Q: The target is a transcriptional regulator with this sequence: MAKRNLHSVLFPKQRKILTHFGEDLLLATKQRGLTKKMLCERTGFDHKTVNKVFAGDPGVAIGTYLKIMAVLGMESNFSEVAAHDELGIKLQNIKLLEGSK

The starting antibody Fv is: VH: DVQLQESGPSLVKPSQTLSLTCSVTGDSVEVLRLSWIRKFPGNRLEYMGYVNPGGGTIYNPSLKSRISITRDTSKNQYYLDLNSVTTEDTATYYCANYRLDYWGQGTLVTVSA VL: DIVLTQSPATLSVTPGNSVSLSCRASQSVNEILHWYQQKSHESPRLLIKFAGELMSGIPSRFSGSGSGTDFTLSINSVETEDFGMYFCQQNGGRIPTFGGGTKLEIK

Predicted complex (target, then binder):
């Protein structure tokens, strides 16, 4: 039975974005003097899960990423990820002008 | 493959603004966050700051009142402005990605009357 | 700011011999210490990240070690293309800083 790999669902550029995200989380962990073991202890995740987060694995639940970010004190950054939508604002402005009523 | 190239004037007079452009070609995902670094005569390297895709910046505190790093996403270009330059700002200027593993070739800027 | 002190300032070596370059930090940078090579008229080239992780495409004769405040770059059997400047760089603080460099030159 062929196993579907979540990596094959993303385009290469999208996968790189996640890879860089994982690498940024690893850097932030090291900057705080934390080890993978300490993260496992504080989050309750096993080493395999933490390793997947640092690899930017797209199959890891978003809540897992958020919990690791919370241990790093970075959870507020996540609240901003989709908050600024310049294109959506521009599209809504065009719609309002067309509807003028 | 990604390529970074600095451009701008090679000579700037004291008290003027030094303005440089970094042009990015190829795989731009590798350089979404872009840094500026300079190398003084005598081989001292100084990290100047970076800009992220949302336009947020982090600057070296020693430059905070004089530096501006901006971007134009439609042109895949990044800009460095350094105000009120003196001869102490003579250096080779590099752009690089956030991880500092992709660097431009550098451009020498001399500040002289 | 975290100051990185590199020693020696200049290291003269005959090709084929091995060398070690030192980088000391004014305070702990944990393992967030990177090594760059810069040859004349070239841009810096990242050799080693996180004290000991060799970058892809860098010859295995390069190695790094250390943690905290004391770090070493080793070159086993120096080749003629290895001559140039070597810089350490930390990213354990808010702003990256670089060491003053070690010039590796032919004896």
């Amino acid at each position: 039975m062929a196993k579907r790999n979540l990596h094959s669902v993303l385009f290469p550029k999208q996968r790189k974005i996640l890879t860089h995200f994982g690498e940024d989380l690893l850097l932030a962990t090291k900057q705080r003097g934390l080890t993978k073991k300490m993260l496992c202890e504080r989050t309750g995740f096993d080493h395999k899960t933490v390793n997947k987060v640092f690899a930017g694995d797209p199959g890891v639940a978003i809540g897992t990423y958020l919990k690791i970010m919370a241990v790093l004190g970075m959870e507020s950054n996540f609240s901003e990820v989709a908050a600024h939508d310049e294109l959506g604002i521009k599209l809504q402005n065009i719609k309002l002008l067309e509807g003028s009523k | 493959d990604v390529q970074l190239q600095e451009s701008g004037p090679s000579l700037v007079k004291p008290s003027q603004t030094l303005s440089l452009t970094c042009s990015v070609t190829g795989d731009s995902v590798e350089v979404l966050r872009l840094s500026w670094i300079r190398k003084f005569p005598g081989n001292r390297l100084e990290y100047m700051g970076y800009v992220n895709p949302g336009g947020g910046t982090i600057y070296n505190p020693s430059l905070k009142s004089r530096i501006s790093i901006t971007r134009d996403t439609s042109k895949n270009q990044y800009y460095l402005d350094l105000n009120s330059v003196t001869t102490e700002d003579t250096a080779t200027y590099y752009c690089a990605n956030y991880r500092l593993d992709y660097w431009g070739q550098g451009t020498l800027v001399t500040v002289s009357a | 700011d975290i100051v990185l002190t590199q020693s020696p300032a200049t290291l003269s070596v005959t090709p084929g011999n091995s060398v070690s370059l030192s980088c000391r930090a004014s305070q702990s940078v944990n393992e967030i210490l990177h090594w760059y090579q810069q040859k004349s008229h070239e841009s810096p080239r990242l050799l080693i990240k996180f004290a000991g992780e060799l970058m892809s495409g860098i010859p295995s004769r390069f190695s790094g070690s250390g943690s905290g405040t004391d770090f070493t770059l080793s070159i086993n059997s120096v080749e003629t293309e290895d001559f140039g400047m070597y810089f350490c760089q930390q990213n354990g603080g808010r702003i990256p800083t670089f060491g003053g460099g070690t010039k590796l030159e032919i004896k």

Where do they meet?

A: Along a largely helical stretch of the target, from about K13 to Q31. Nothing here has been made or measured; structures and outcomes alike are computed. Antibody residues are marked H: or L: and numbered sequentially along each chain, while target residues have no prefix.

Q: L:F50 rests against L27 and K30, and the backbone of L:N91 hydrogen-bonds to Q31. What does L:F50S/L:N91D do?

A: Predicted affinity is far lower, and no reliable binding pose emerges. Losing the aromatic ring or adding a charge could be responsible; this variant cannot separate them.

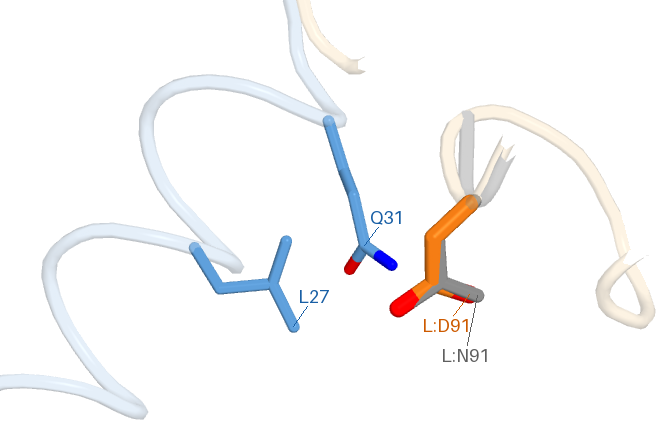
L:N91D overlaid on the earlier pose near L27 and Q31, with the old side chain gray, the new one orange and target residues blue. Each close-up shows one of several predicted models, with close polar atoms joined by dashes; only those that persist from model to model count as bonds in the text.

Q: And L:G92Q, where the CDR-L3 glycine makes no lasting contact?

A: It is predicted to be helpful and becomes the incumbent. The glutamine lies against Q31 and hydrogen-bonds to its backbone, probably using polar surface that glycine cannot reach.

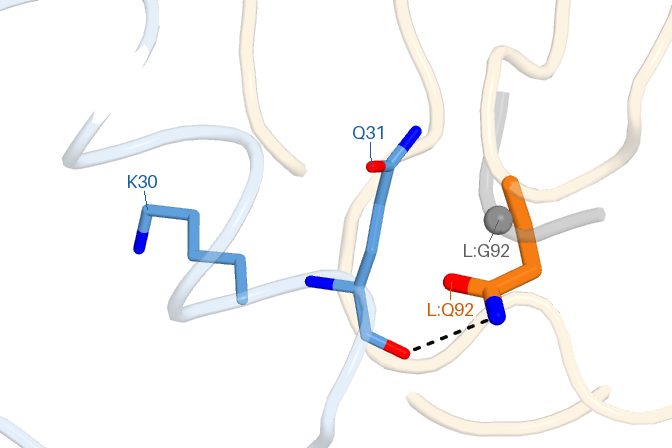
L:G92Q with K30 and Q31.

Q: L:I32 in CDR-L1 touches L27, K30 and Q31. How does L:I32V fare?

A: It comes out ahead in the prediction and is kept. Valine gives up L27, but L:F50 gains L26 and H:V31 gains I17, while H:V29 and H:E30 lose K16. The smaller side chain may let neighbors settle more snugly.

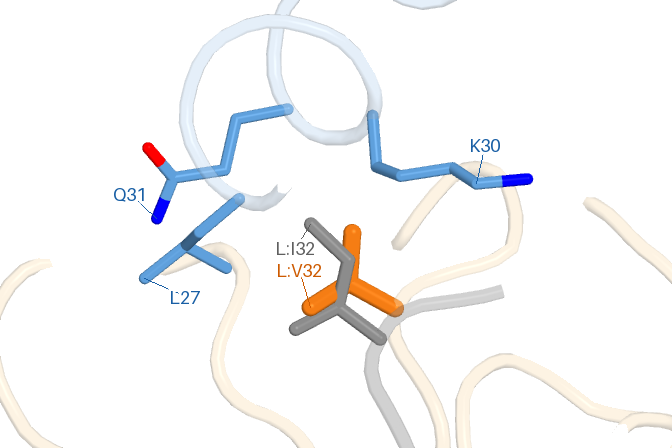
L:I32V with L27, K30 and Q31.

Q: H:R33 in CDR-H1 forms a salt bridge with D24. What about H:R33L?

A: That is computed to be strongly unfavorable. Leucine finds no stable contact, the pose moves, and H:V31 loses I17. The charge pair likely anchors the heavy chain.

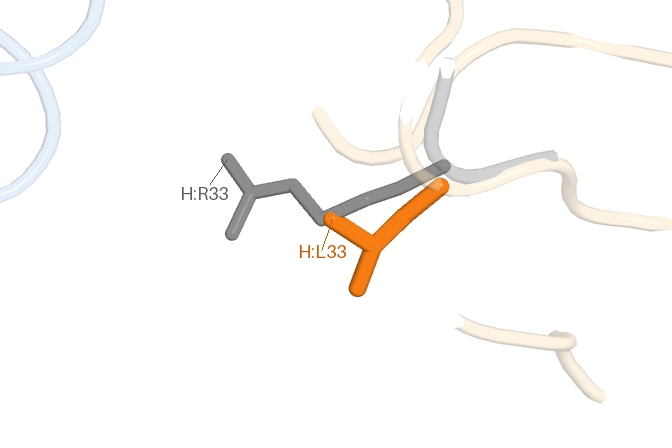
H:R33L, with the old binder overlaid on the new pose.

Q: L:F50 now covers L26, L27 and K30. What happens with L:F50A?

A: Predicted affinity is much lower. Alanine keeps only K30 and the antibody shifts; new contacts between H:R99 and H20 do not compensate. A methyl group is presumably too small to cover the leucines.

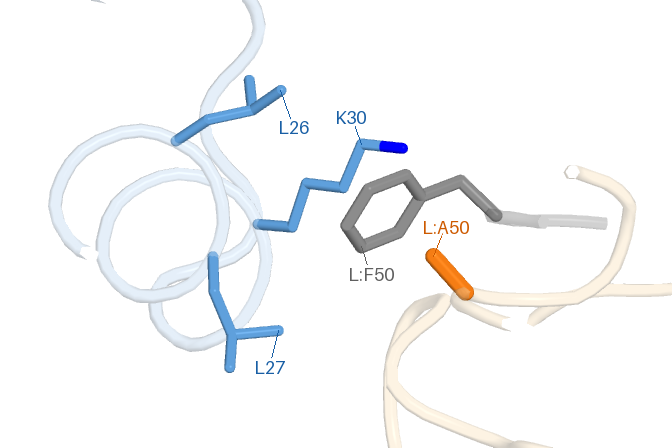
L:F50A with L26, L27 and K30.

Q: What of L:N91T, at the residue whose backbone bonds to Q31?

A: It is predicted to be harmless, with no gain, so the incumbent stays. The bond survives, as suits a contact made through the main chain.

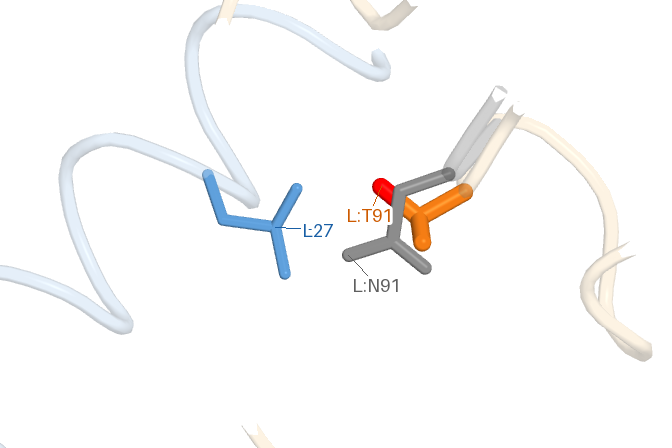
L:N91T beside L27.

Q: H:E30 now leans on K13 and pairs with its charge. How does H:E30I compare?

A: It is expected to hurt. Isoleucine touches H20 instead, and H:V31 loses I17. Nonpolar bulk seems a poor replacement for an acid beside this lysine.

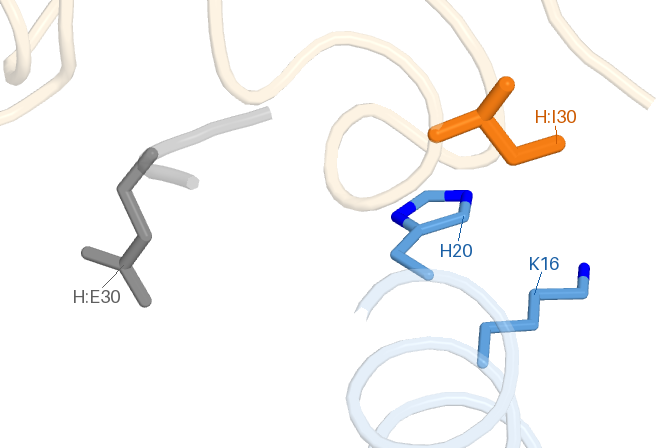
H:E30I with K16 and H20, the old binder overlaid on the new pose.

Q: H:R33 pairs with D24. So does H:R99, which also contacts E23 and L27 and bonds to the E23 backbone. What does H:R33L/H:R99Y give?

A: It falls far behind in the prediction, without a dependable pose. Both salt bridges to D24 are removed, but H:R33L is already very costly alone, so this says little about the tyrosine.

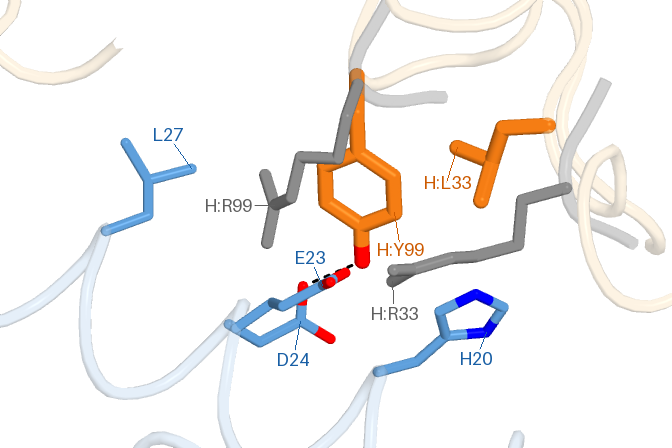
H:R33L/H:R99Y with H20, E23, D24 and L27.

Q: H:S28 touches K13 and K16 and hydrogen-bonds to the K13 backbone. And H:S28L?

A: Predicted affinity is about the same, and serine stays. Leucine lies against P12, K13 and K16, perhaps making up in packing what it loses in hydrogen bonding.

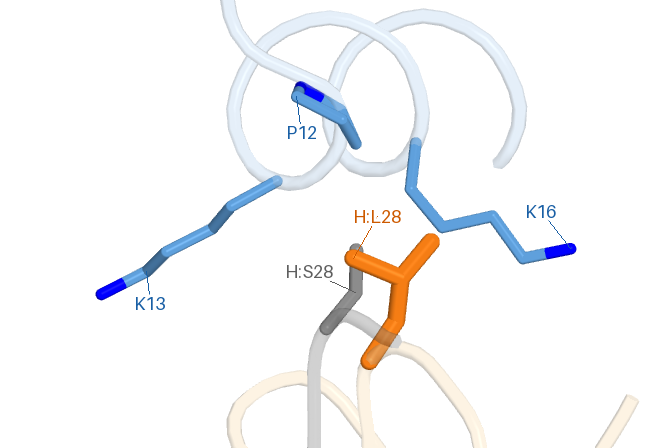
H:S28L with P12, K13 and K16.

Q: H:V31 sits against K16 and I17, and L:Q92 holds Q31. What is the effect of H:V31N/L:Q92S?

A: The pair is predicted to be very harmful. Asparagine touches K13 instead, serine only grazes Q31, and L:F50 loses L26. Both the lost nonpolar contact and the lost hydrogen bond could contribute.

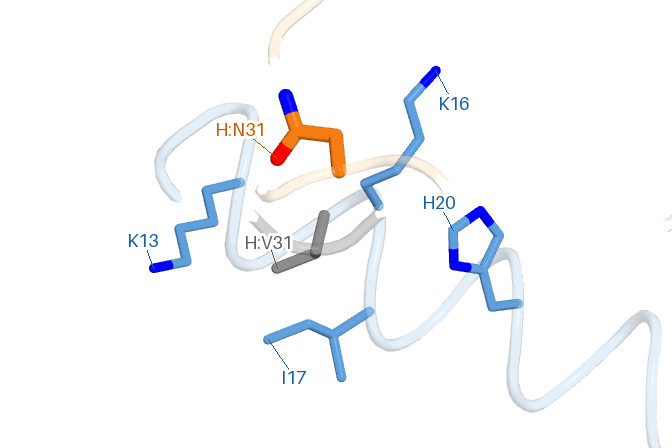
H:V31N with K13, K16, I17 and H20.

Q: What if H:E30R replaces the glutamate paired with K13?

A: Predicted affinity is lower. Arginine puts a positive charge near the lysine, likely turning attraction into repulsion.

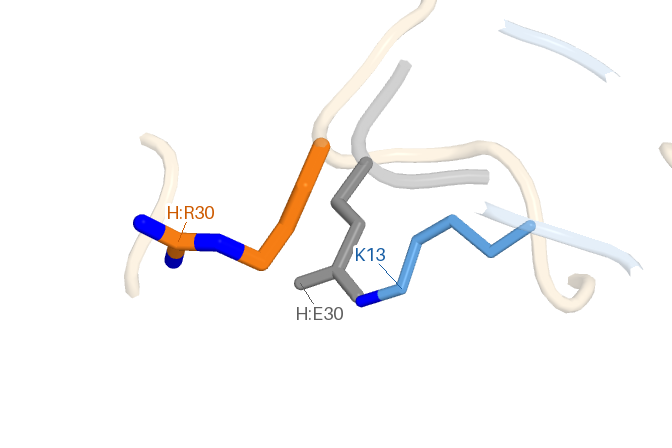
H:E30R beside K13.

Q: In CDR-H3, H:Y98 only brushes D24, while H:R99 engages E23, D24 and L27. How does H:Y98L/H:R99Y do?

A: It is computed to be favorable and becomes the incumbent. The pose shifts, and the new tyrosine lies across E23 and L27 while hydrogen-bonding to D24. Leucine makes no lasting contact, and H:D101 approaches the like-charged E23. A ring with a hydroxyl plausibly suits this mixed surface, though neither mutation can take the credit alone.

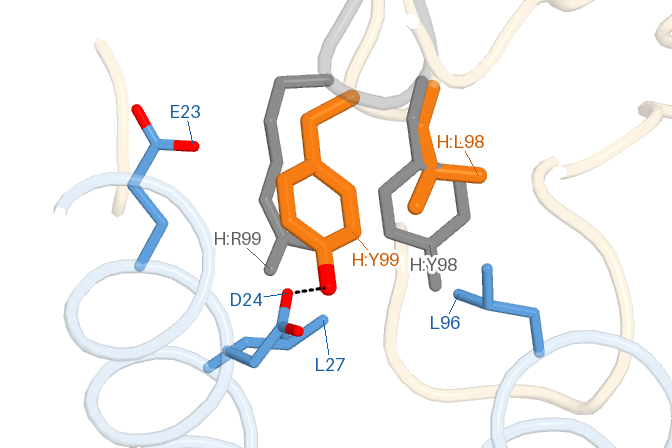
H:Y98L/H:R99Y with E23, D24, L27 and L96, the old binder overlaid on the new pose.

Q: In this incumbent, H:R33 touches H20 as well as pairing with D24. What does H:R33L do here?

A: Predicted affinity is far lower, and no trustworthy pose is found. The tyrosine's hydrogen bond apparently cannot stand in for the remaining salt bridge to D24.

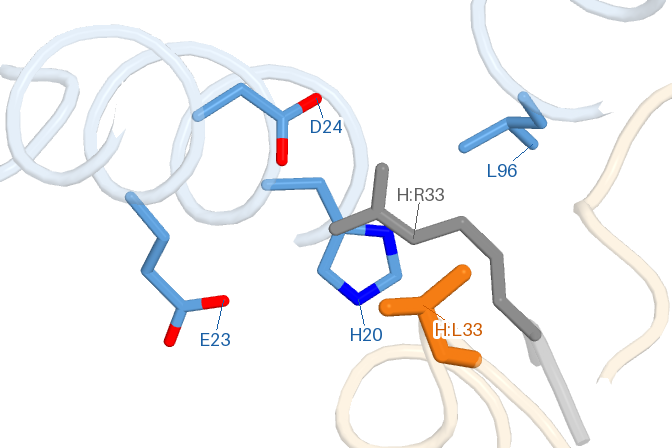
H:R33L overlaid on the earlier pose near H20, E23, D24 and L96.

Q: And H:L32M, at a residue with no regular target contact?

A: It is computed to be neutral and is not kept. Methionine also stays off the target, and an added salt bridge from H:R33 to E23 brings no clear benefit.

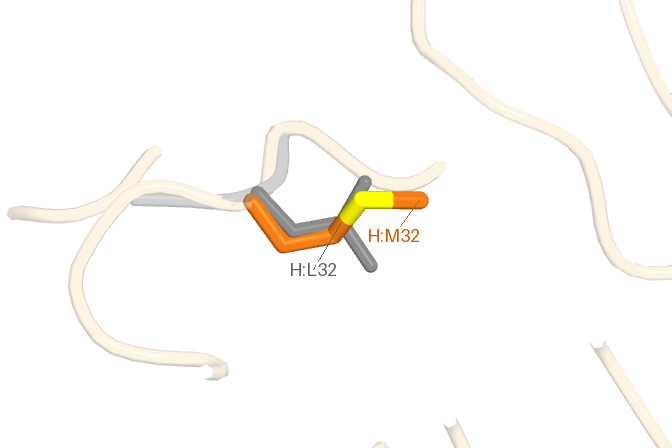
Close-up of H:L32M.

Q: H:E30 now touches K13 without a salt bridge. What about H:E30S?

A: The prediction is level, so glutamate remains. Serine hardly reaches K13, but there is no charge pair to lose, and it adds neither the bulk of isoleucine nor the charge of arginine.

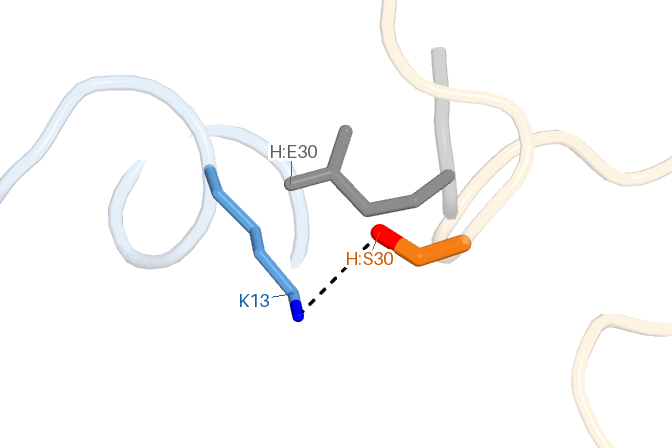
H:E30S beside K13.

Q: H:G54 has no stable contact, and L:N91 has its backbone bond to Q31. How does H:G54L/L:N91A fare?

A: It is predicted to be harmless, but is not adopted. Leucine stays clear of the target and alanine keeps the bond, again suggesting that the asparagine side chain is dispensable. H:D101 moves away from E23 without evident gain.

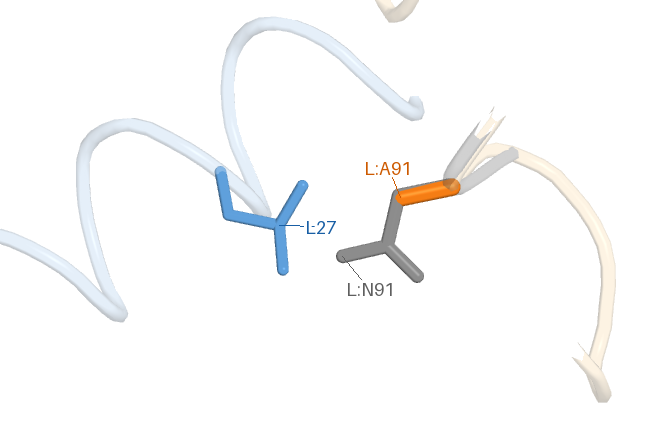
L:N91A beside L27.

Q: H:L98 makes no persistent target contact. What does H:L98V do?

A: It comes out behind in the prediction. Valine makes none either, yet the pose shifts, H:R33 loses H20 and H:Y99 loses L27. Branching close to the backbone may reshape the loop.

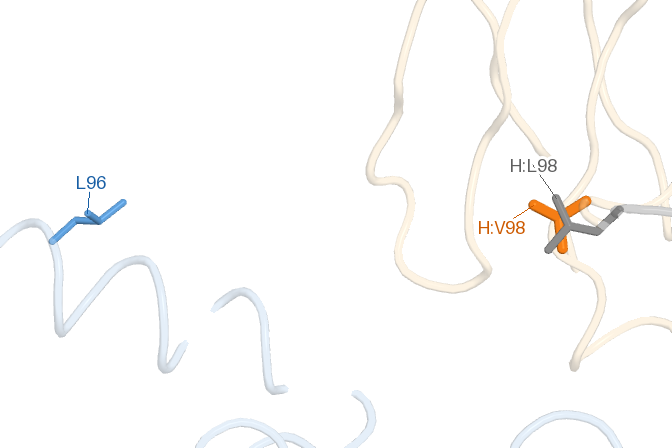
H:L98V near the target's L96.

Q: What about H:T57G/H:L98R, where neither original residue holds the target?

A: Predicted affinity is essentially unchanged, and the incumbent stands. Neither new residue makes a lasting contact. In a shifted pose, H:R33 pairs with E23, L:E53 pairs with K30, and H:D101 leaves E23. The contacts do not explain why this brings no gain.

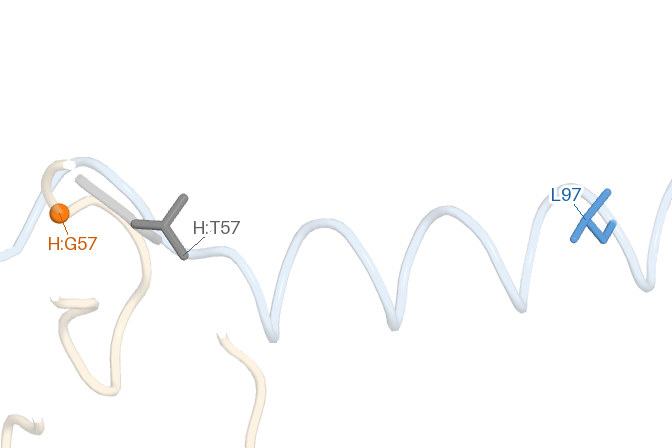
H:T57G near the target's L97.

Q: Which design is best overall?

A: The one carrying L:G92Q, L:I32V and H:Y98L/H:R99Y. Its predicted affinity is far higher than the starting design's, and its interface is modelled with confidence. Its sequence is: VH: DVQLQESGPSLVKPSQTLSLTCSVTGDSVEVLRLSWIRKFPGNRLEYMGYVNPGGGTIYNPSLKSRISITRDTSKNQYYLDLNSVTTEDTATYYCANLYLDYWGQGTLVTVSA VL: DIVLTQSPATLSVTPGNSVSLSCRASQSVNEVLHWYQQKSHESPRLLIKFAGELMSGIPSRFSGSGSGTDFTLSINSVETEDFGMYFCQQNQGRIPTFGGGTKLEIK

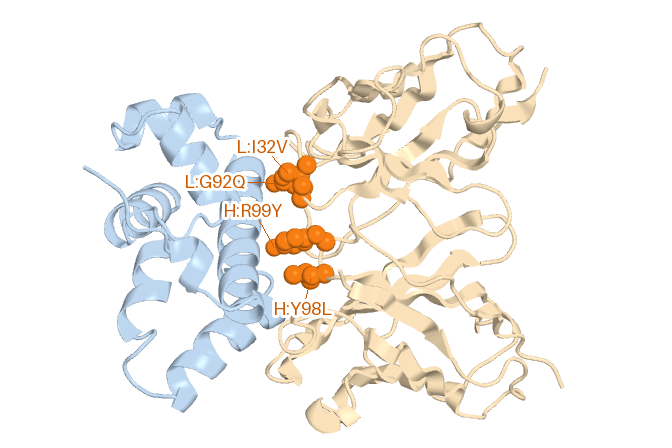
The final complex, with the target pale blue, the binder pale orange and side chains differing from the start as orange spheres.

Q: What does this target want from a binder?

A: The predictions favor arginine at H:33 to pair with D24, and a large aromatic at L:50 to cover L26, L27 and K30. They favor glutamine at L:92 to reach the Q31 backbone, and a compact valine at L:32. Tyrosine at H:99, together with leucine at H:98, suits the surface formed by E23, D24 and L27. Valine at H:31 against I17 looks worth keeping, although it is never changed alone.

There is freedom at H:28, which accepts leucine, and at L:91, where threonine or alanine preserves the backbone bond. The predictions argue against removing the H:33 charge, shrinking L:50, placing isoleucine or a positive charge at H:30 beside K13, and putting valine at H:98.